# Shaping a nanobody against the toxin Doc

The surface that this nanobody covers on the bacterial toxin Doc is built mostly from helices, with a little strand and loop at its edge. It mixes aliphatic and aromatic side chains with polar and charged ones. Every structure and binding effect described here is computed, and none has been measured.

The target sequence is: MTIYITETQAIFINETLIDMYSPNEQRGVKDTGLLQSAIYRPQQTVAQEDAYPTIFHKATALFESLAKNHAFYNANKRTALACLEMFLLYNEYELKMSEQESSDFTVNVVEQRLSFEEILKIIKENSSQLPSN

The starting nanobody, 120 residues long, is: EVQLVESGGGLVQAGGSLRLSCAASGFTLRLYVLTWYRQAPGKEREWVAAILFGRTTGYADSVKGRFTISRDNSKNTVYLQMNSLKPEDTAVYYCNVFRLSPDDTLLNYWGQGTQVTVSS

The two are predicted to dock like this:
């Protein structure tokens, strides 16, 4: 059963990141509708089937929308990446990218240099299943 | 029983180094934001450093470049490497770990603290 990120968790992550990196920047949700769109995208169905059938498809949908939608006043890129990491951990995967690799990846997504399928491939190839025992 | 236990504090001369550890038992740290705070005598508790789920770290300006936070999920432990210590770093250091669960419950735990004393 898939564990999804909530709006409250995304807001909490955004506030934590502003505290860490840019505490003088404006906090908060700029557009609630855009935030909700990003948060609920992984759960979308078409003809009563998941639009995003795997954990990695769901992770890609979440990450792409948070990175591009600009739902927060600040820290949108960092929030998208942290939410991606959290979603994968909830669902038994760990993202294995260096800080520089993940930063470059996020910028490429925001600048629309990568298709959904390319983002999916990068996430899948850089994710490791967590040890069960 | 849920516990966080800090260790590694002590007395050190200015310019020296210490490594603080905070080990969790009764729960796993993997999904928690891990932080260090400190409180000097007569002062308010202040944030020192944080590390999120992977490799994203943040530091207070007063310690940036001198302190390094890290996590080892296999040992269920967070570390604070403190280099180039100054008398101003003298404080009780606390680890604090927190997360929001999927049902929006804040889970928040504090250790008991470890004393760091930096002599001039």
């Amino acid at each position: 059963m898939t564990i999804y990120i909530t709006e409250t968790q995304a807001i909490f992550i955004n506030e934590t990141l502003i505290d860490m990196y840019s505490p003088n920047e404006q906090r908060g949700v700029k557009d609630t509708g855009l935030l909700q769109s990003a948060i609920y995208r992984p759960q979308q169905t078409v003809a009563q089937e998941d639009a995003y059938p795997t954990i990695f498809h769901k992770a890609t949908a979440l990450f792409e929308s948070l990175a591009k939608n600009h739902a927060f006043y600040n820290a949108n890129k960092r929030t998208a990446l942290a939410c991606l990491e959290m979603f994968l951990l909830y669902n038994e995967y760990e993202l294995k990218m260096s800080e520089q690799e993940s930063s470059d990846f996020t910028v490429n997504v925001v600048e629309q240099r990568l298709s959904f399928e390319e983002i999916l491939k990068i996430i899948k190839e850089n994710s490791s299943q967590l040890p069960s025992n | 029983e849920v516990q966080l236990v800090e260790s590694g504090g002590g007395l050190v001369q200015a310019g020296g180094s210490l490594r603080l550890s905070c080990a969790a038992s009764g729960f796993t740290l993997r999904l928690y934001v891990l932080t260090w705070y400190r409180q000097a005598p007569g002062k308010e508790r202040e944030w020192v450093a944080a590390i999120l789920f992977g490799r994203t770290t943040g530091y207070a300006d007063s310690v940036k470049g001198r302190f390094t936070i890290s996590r080892d999920n296999s040992k269920n432990t967070v570390y604070l490497q403190m280099n180039s210590l100054k008398p101003e770093d003298t404080a009780v250091y606390y680890c604090n770990v927190f997360r929001l669960s999927p049902d929006d419950t804040l889970l928040n735990y504090w250790g008991q603290g470890t004393q760091v004393t930096v002599s001039s």

Numbering runs sequentially along each chain and follows no antibody scheme. All substitutions are in the binder. Each candidate is made from the best design so far, called the template, and compared with it.

## L100P and D104Q

Are L100P and D104Q bad news for binding? Yes, very bad news in the prediction. In the template's CDR3, L100 rests against target T8, Q9 and F12 and makes backbone hydrogen bonds to target Q9 and Y90, while D104 hydrogen-bonds to target T6 and T8. The candidate has no reliable placement on Doc. Proline restricts the backbone and lacks an amide hydrogen, which could disrupt this loop, but D104Q may share the blame.

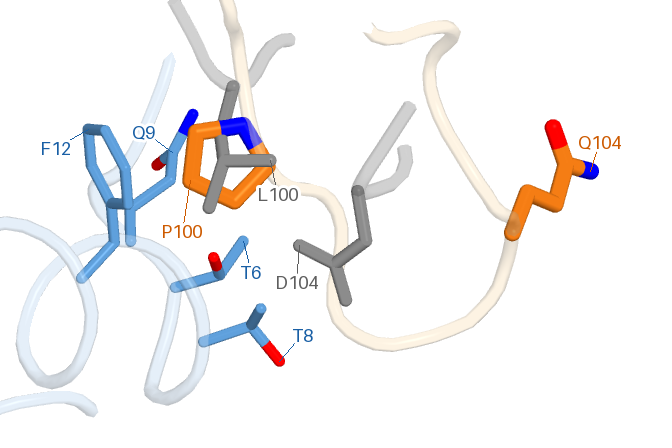
L100P and D104Q are shown with target T6, T8, Q9 and F12, with old side chains in gray, new ones in orange and target residues in blue. Only one of the repeated predictions is pictured each time, with dashes for its possible hydrogen bonds; some don't hold up in repeat predictions, and the text doesn't count them.

## A50Q and L100F

How does a candidate with A50Q and L100F compare with the template? It probably underperforms. In CDR2, Q50 touches target M20 just as alanine does. F100 keeps target Q9 and F12 but loses T8 and the backbone bond to Q9. Binder D104 trades its packing against target T8 for a hydrogen bond to Q9, and binder L31 leaves target Y90. The ring may fit poorly, though a polar glutamine beside methionine could also be costly.

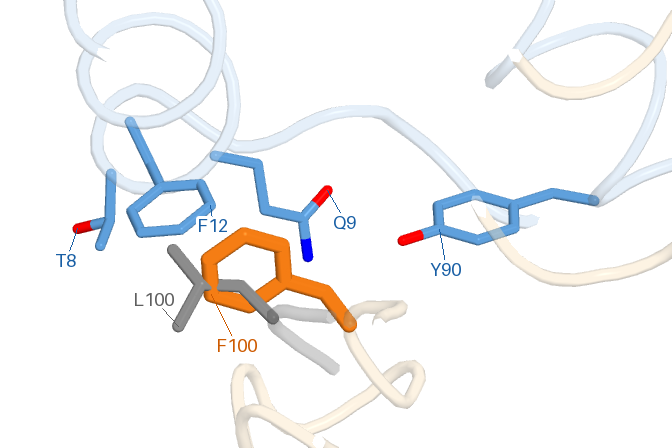
L100F is shown with target T8, Q9, F12 and Y90.

## F53G

Might F53G be expected to bind more poorly? Yes, far more poorly. This CDR2 phenylalanine lies against target I13, M86 and L89, a hydrophobic patch that suits a large nonpolar ring. With glycine, no dependable binding arrangement emerges, which suggests that the ring is an anchor.

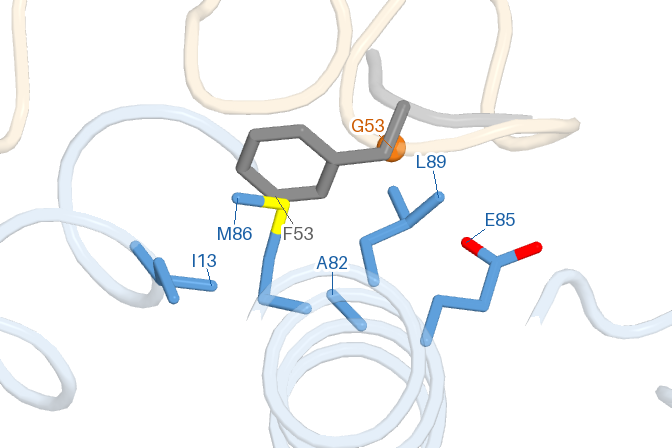
F53G is shown with target I13, A82, E85, M86 and L89.

## G58A

Does G58A leave binding intact? Yes, and it is predicted to improve it. In CDR2, G58 only grazes target M20, whereas alanine sits against both M20 and Y21. The added methyl group probably fills a small gap and may also steady the backbone. This candidate becomes the template.

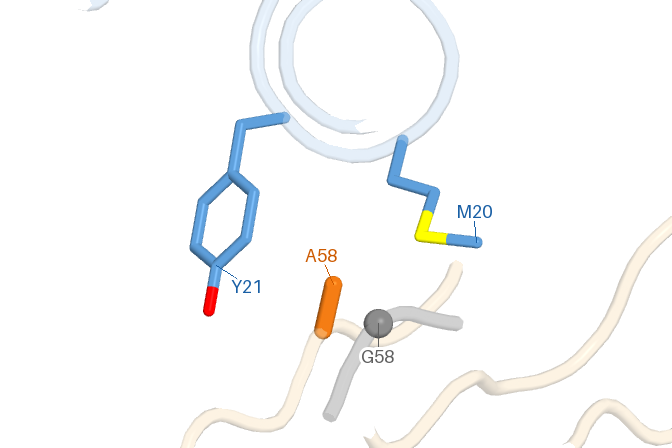
G58A is shown with target M20 and Y21.

## L100S

Is L100S an upgrade? No, it is a large predicted downgrade. The leucine covers target T8, Q9 and F12, and with serine the binder cannot be placed with confidence. Serine could in principle keep the backbone bond to target Q9, so the missing nonpolar bulk is the likelier cause.

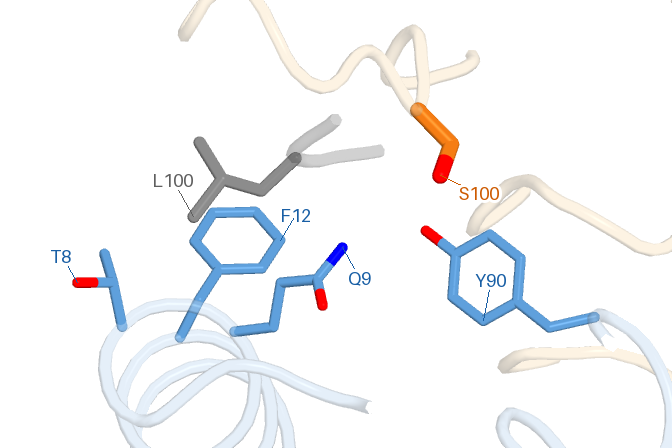
L100S, laid onto the earlier design's pose, is shown with target T8, Q9, F12 and Y90.

## R30D and L31Y

Do R30D and L31Y make this a weaker binder? Yes, a much weaker one is predicted. In CDR1, the long R30 side chain lies along target L89 and L130, while the short aspartate finds no lasting partner. Y31 keeps leucine's contacts with target L89 and Y90. New contacts appear elsewhere, but binder F53 loses target L89, binder F98 loses target T16, and binder T57 loses its backbone bond to target Y21. Either substitution could be shifting the fit.

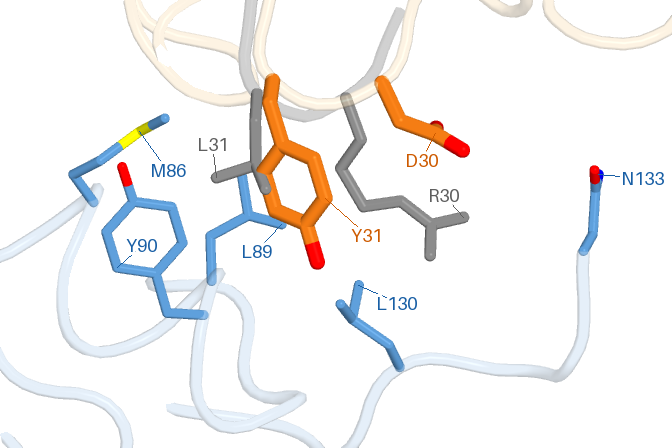
R30D and L31Y are shown with target M86, L89, Y90, L130 and N133.

## L31I and L100I

Do L31I and L100I spell trouble for binding? Yes, serious trouble is predicted. I31 still meets target L89 and Y90. I100 keeps target Q9 and F12 but loses T8, and both its backbone and binder R99 gain hydrogen bonds to target Y90. These modest changes do not explain so large a drop. Isoleucine branches closer to the backbone than leucine, so shape may matter at one or both positions.

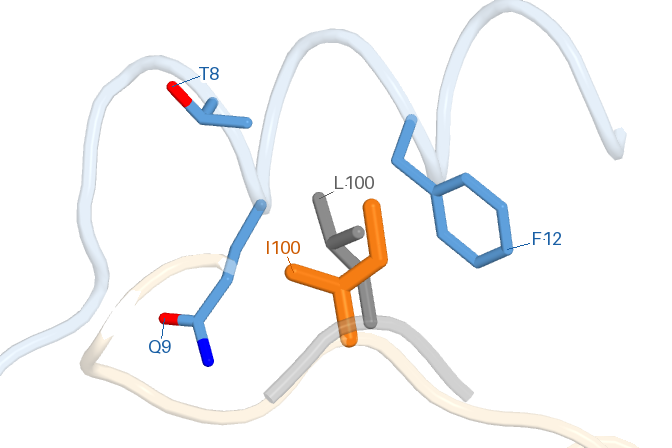
L100I is shown with target T8, Q9 and F12.

## R30Y and P102N

How do R30Y and P102N measure up against the template? They probably fall short. Y30 touches target L89 and L130, as arginine does. In CDR3, N102 gives up proline's contact with target Y90 for hydrogen bonds to target Q9 and the backbone of Y4, and binder N73 gains one to target E94. Such bonds compete with water and may not repay the loss of proline's packing and rigidity, although R30Y could also contribute.

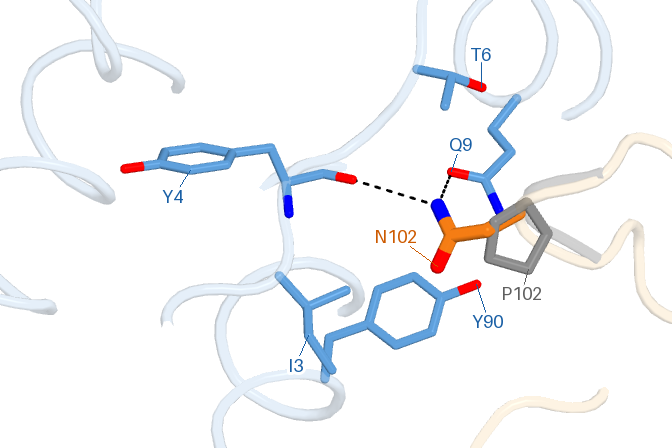
P102N is shown with target I3, Y4, T6, Q9 and Y90.

## L100E

Should we expect poorer binding from L100E? Yes, far poorer. Leucine's contacts with target T8, Q9 and F12 give way to a complex with no trustworthy arrangement. A carboxylate is probably costly to bury beside the target's phenylalanine. Together with serine, this points to a need for nonpolar character at binder position 100.

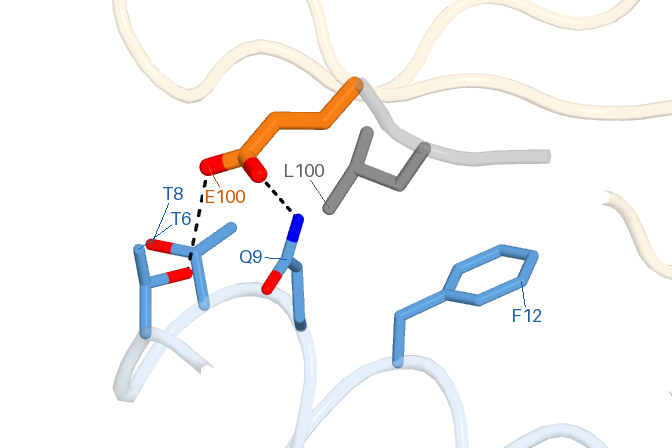
L100E is shown with target T6, T8, Q9 and F12.

## T57K

Does binding survive T57K? Yes, it is predicted to be essentially untouched. This CDR2 residue bonds to target Y21 through its backbone, which lysine does as well as threonine. Binder R55 gains contact with target M97, including a hydrogen bond to its backbone, without evident benefit. The template keeps T57.

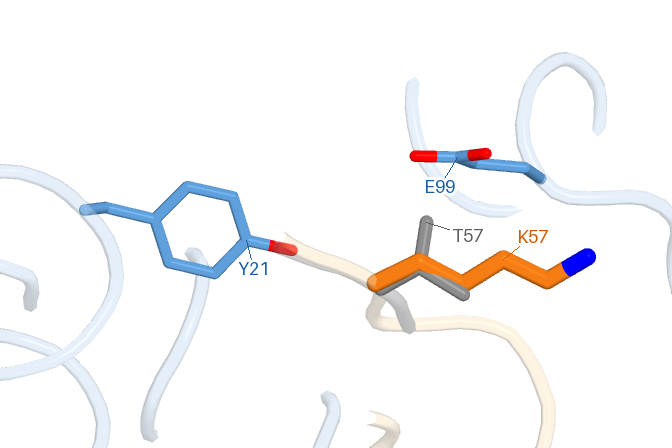
T57K is shown with target Y21 and E99.

## T35S and F98L

Do T35S and F98L amount to an upgrade? No, the prediction is a steep downgrade. In CDR1, T35 only brushes target M20, and serine has no consistent contact. In CDR3, F98 spans target F12 and T16, while leucine reaches only F12. A new bond from binder R55 to the backbone of target M97 does not compensate. Losing the broad ring is a plausible cause, but T35S is not tested separately.

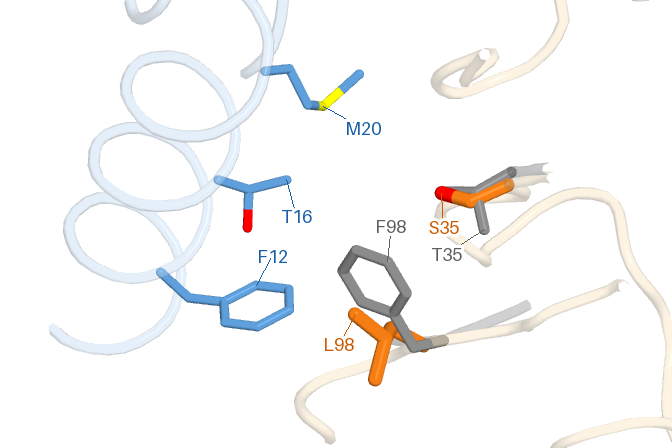
T35S and F98L are shown with target F12, T16 and M20.

## L52M and S101T

Do L52M and S101T weaken the binder? No, it is predicted to be stronger. In CDR2, M52 meets target L17 and M20 just as leucine does, and in CDR3, T101 skims target Q9 just as serine does. Binder R99 gains a hydrogen bond to target Y90. Flexible methionine may settle better against the nonpolar surface, but the contacts do not reveal which substitution helps. Both join G58A in the template.

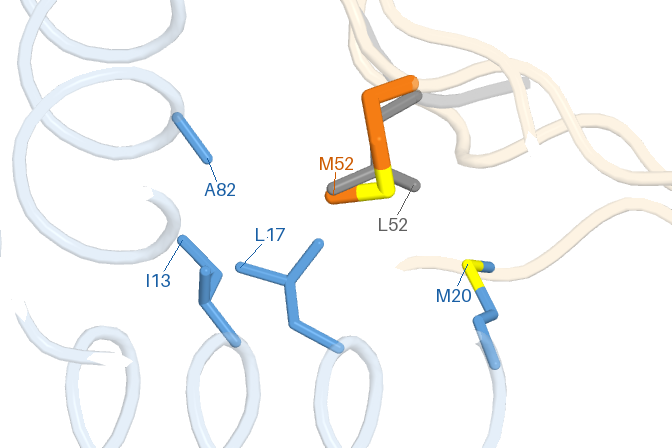
L52M is shown with target I13, L17, M20 and A82.

## L31H and T57V

Are L31H and T57V bad news for the binder? Yes, predicted binding falls sharply. H31 keeps target L89 but loses Y90. In the current template, T57 hydrogen-bonds to target E99 as well as Y21, and valine, with no hydroxyl, keeps only the backbone bond to Y21. Binder T56 gains a bond to target E85, but binder F53 loses target A82 and binder R99 loses target Y90. A polar histidine on a hydrophobic patch may hurt, as may the lost bonds.

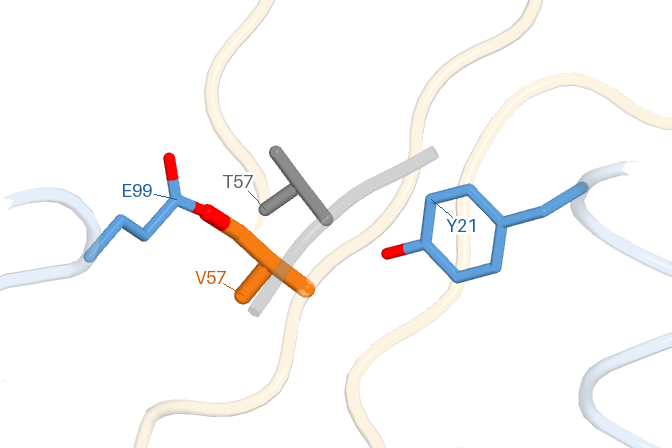
T57V is shown with target Y21 and E99.

## T57P and A58G

How does the pairing of T57P and A58G fare against the template? It probably does far worse. Proline, which cannot donate a backbone hydrogen bond, loses the bonds to target Y21 and E99, and glycine gives up alanine's close contact with Y21. Binder F53 also slips off target I13 and A82, and binder R55 approaches the like-charged target R78. CDR2 as a whole appears to sit differently.

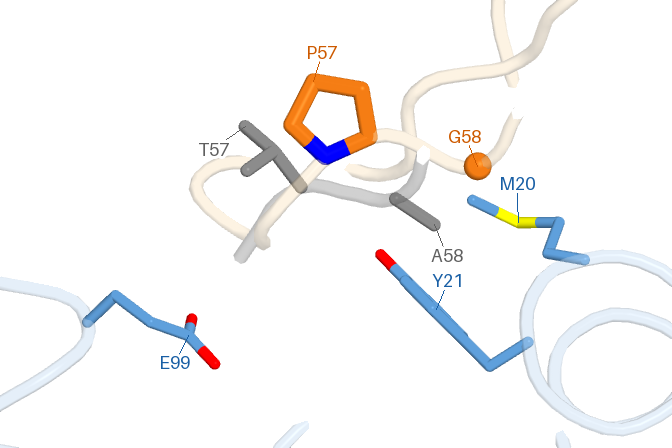
T57P and A58G are shown with target M20, Y21 and E99.

## V33T and A58G

Might a candidate with V33T and A58G bind more poorly? Yes, poorer binding is expected. In CDR1, V33 rests against target T16, which the more polar threonine hardly reaches. G58 again only grazes target M20 and Y21. Binder M52 gains target T16, while binder R99 loses its bond to target Y90. The earlier benefit of G58A suggests that reversing it explains at least part of the drop.

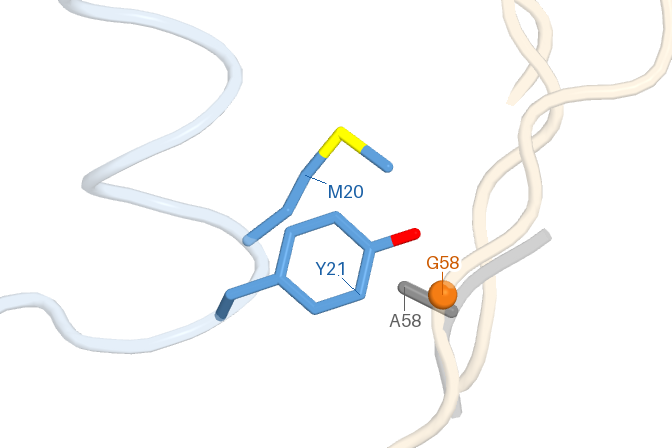
A58G is shown with target M20 and Y21.

## T56L and T57K

Do T56L and T57K leave binding intact? Yes, and the prediction improves. In CDR2, T56 makes only glancing contacts, whereas leucine settles against target R78 and A82. K57 gives up the bonds to target E99 but keeps the backbone bond to Y21. Binder R55 gains a salt bridge with target E85 and a bond to the backbone of L95, and binder M52 reaches target T16.

Since T57K alone makes little difference on an earlier template, leucine's added nonpolar contact is the likelier source, though the two may cooperate. Both enter the template.

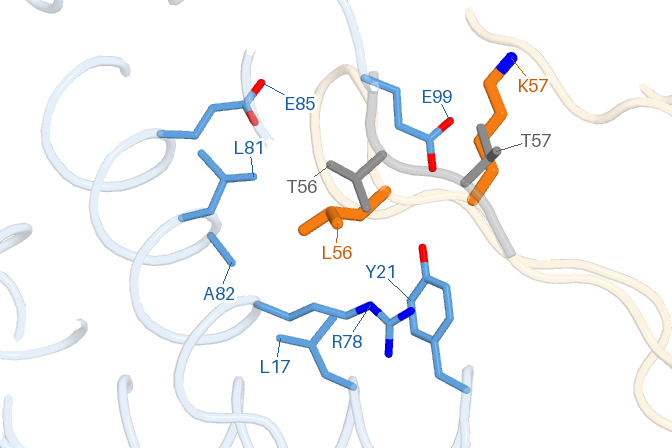
T56L and T57K are shown with target L17, Y21, R78, L81, A82, E85 and E99.

## G54S

Is G54S a step up? No, the prediction makes it more of a sidegrade. In CDR2, G54 bonds to target E85 through its backbone, and serine keeps that bond while adding one from its hydroxyl. The extra bond may merely replace one to water. The template keeps G54.

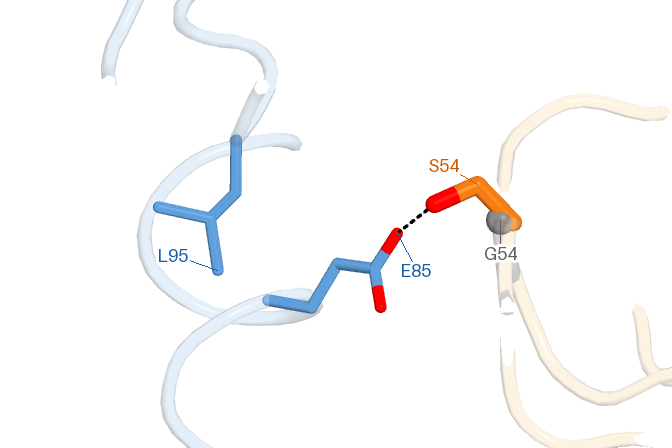
G54S is shown with target E85 and L95.

## F53G and L100I

Do F53G and L100I make this a weaker binder? Yes, it is predicted to be weaker. F53 now lies against target I13, A82, E85, M86 and L89, while glycine retains only a faint touch on E85. I100 keeps target Q9 and F12 but again loses T8, and binder P102 leaves target Y90. Lost packing is the likely cause. The drop is milder than for F53G alone on the starting design, perhaps because the improved CDR2 offers other support.

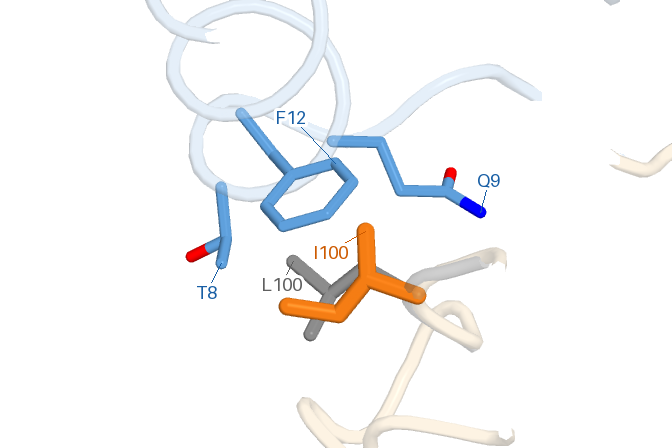
L100I is shown with target T8, Q9 and F12.

## The resulting design

The best design carries L52M, T56L, T57K, G58A and S101T. It is predicted to bind far better than the starting nanobody, with a confidently modelled interface.

Its sequence is: EVQLVESGGGLVQAGGSLRLSCAASGFTLRLYVLTWYRQAPGKEREWVAAIMFGRLKAYADSVKGRFTISRDNSKNTVYLQMNSLKPEDTAVYYCNVFRLTPDDTLLNYWGQGTQVTVSS

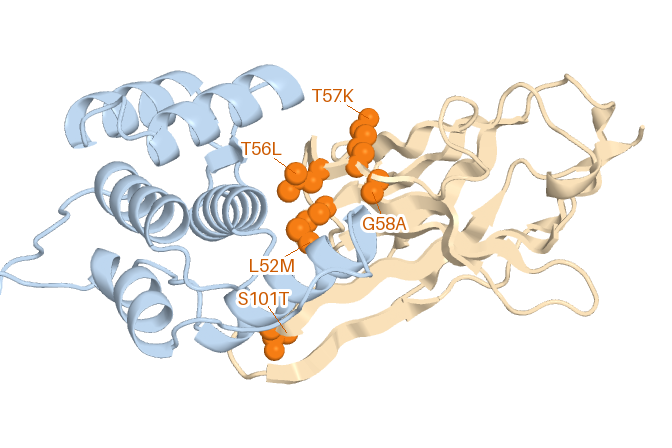
The whole final complex is shown with the target in pale blue, the binder in pale orange and the side chains that differ from the start as orange spheres.

## What Doc wants from a binder

The predictions favor well-fitted nonpolar side chains along the target's helices. Single substitutions give the clearest evidence: the binder needs a large hydrophobic residue like F53 against target I13, M86 and L89, and one like L100 against target T8, Q9 and F12. Alanine is favored over glycine at binder position 58, beside target M20 and Y21.

Paired substitutions give more tentative support to binder M52 at target L17 and M20, binder L56 at target R78 and A82, binder F98 across target F12 and T16, and binder L31 at target L89 and Y90. Binder position 57 accepts threonine or lysine, both of which preserve the backbone bond to target Y21. Binder G54 and R55 supply polar partners for target E85.

The predictions argue against removing the ring at binder position 53 or putting a small polar or acidic residue at 100. Proline at 57 or 100 and any replacement of L31 also fare badly, though only ever in pairs. An extra hydrogen bond is not enough to expect tighter binding, so the safer course is to keep the hydrophobic anchors and fill the gaps beside them.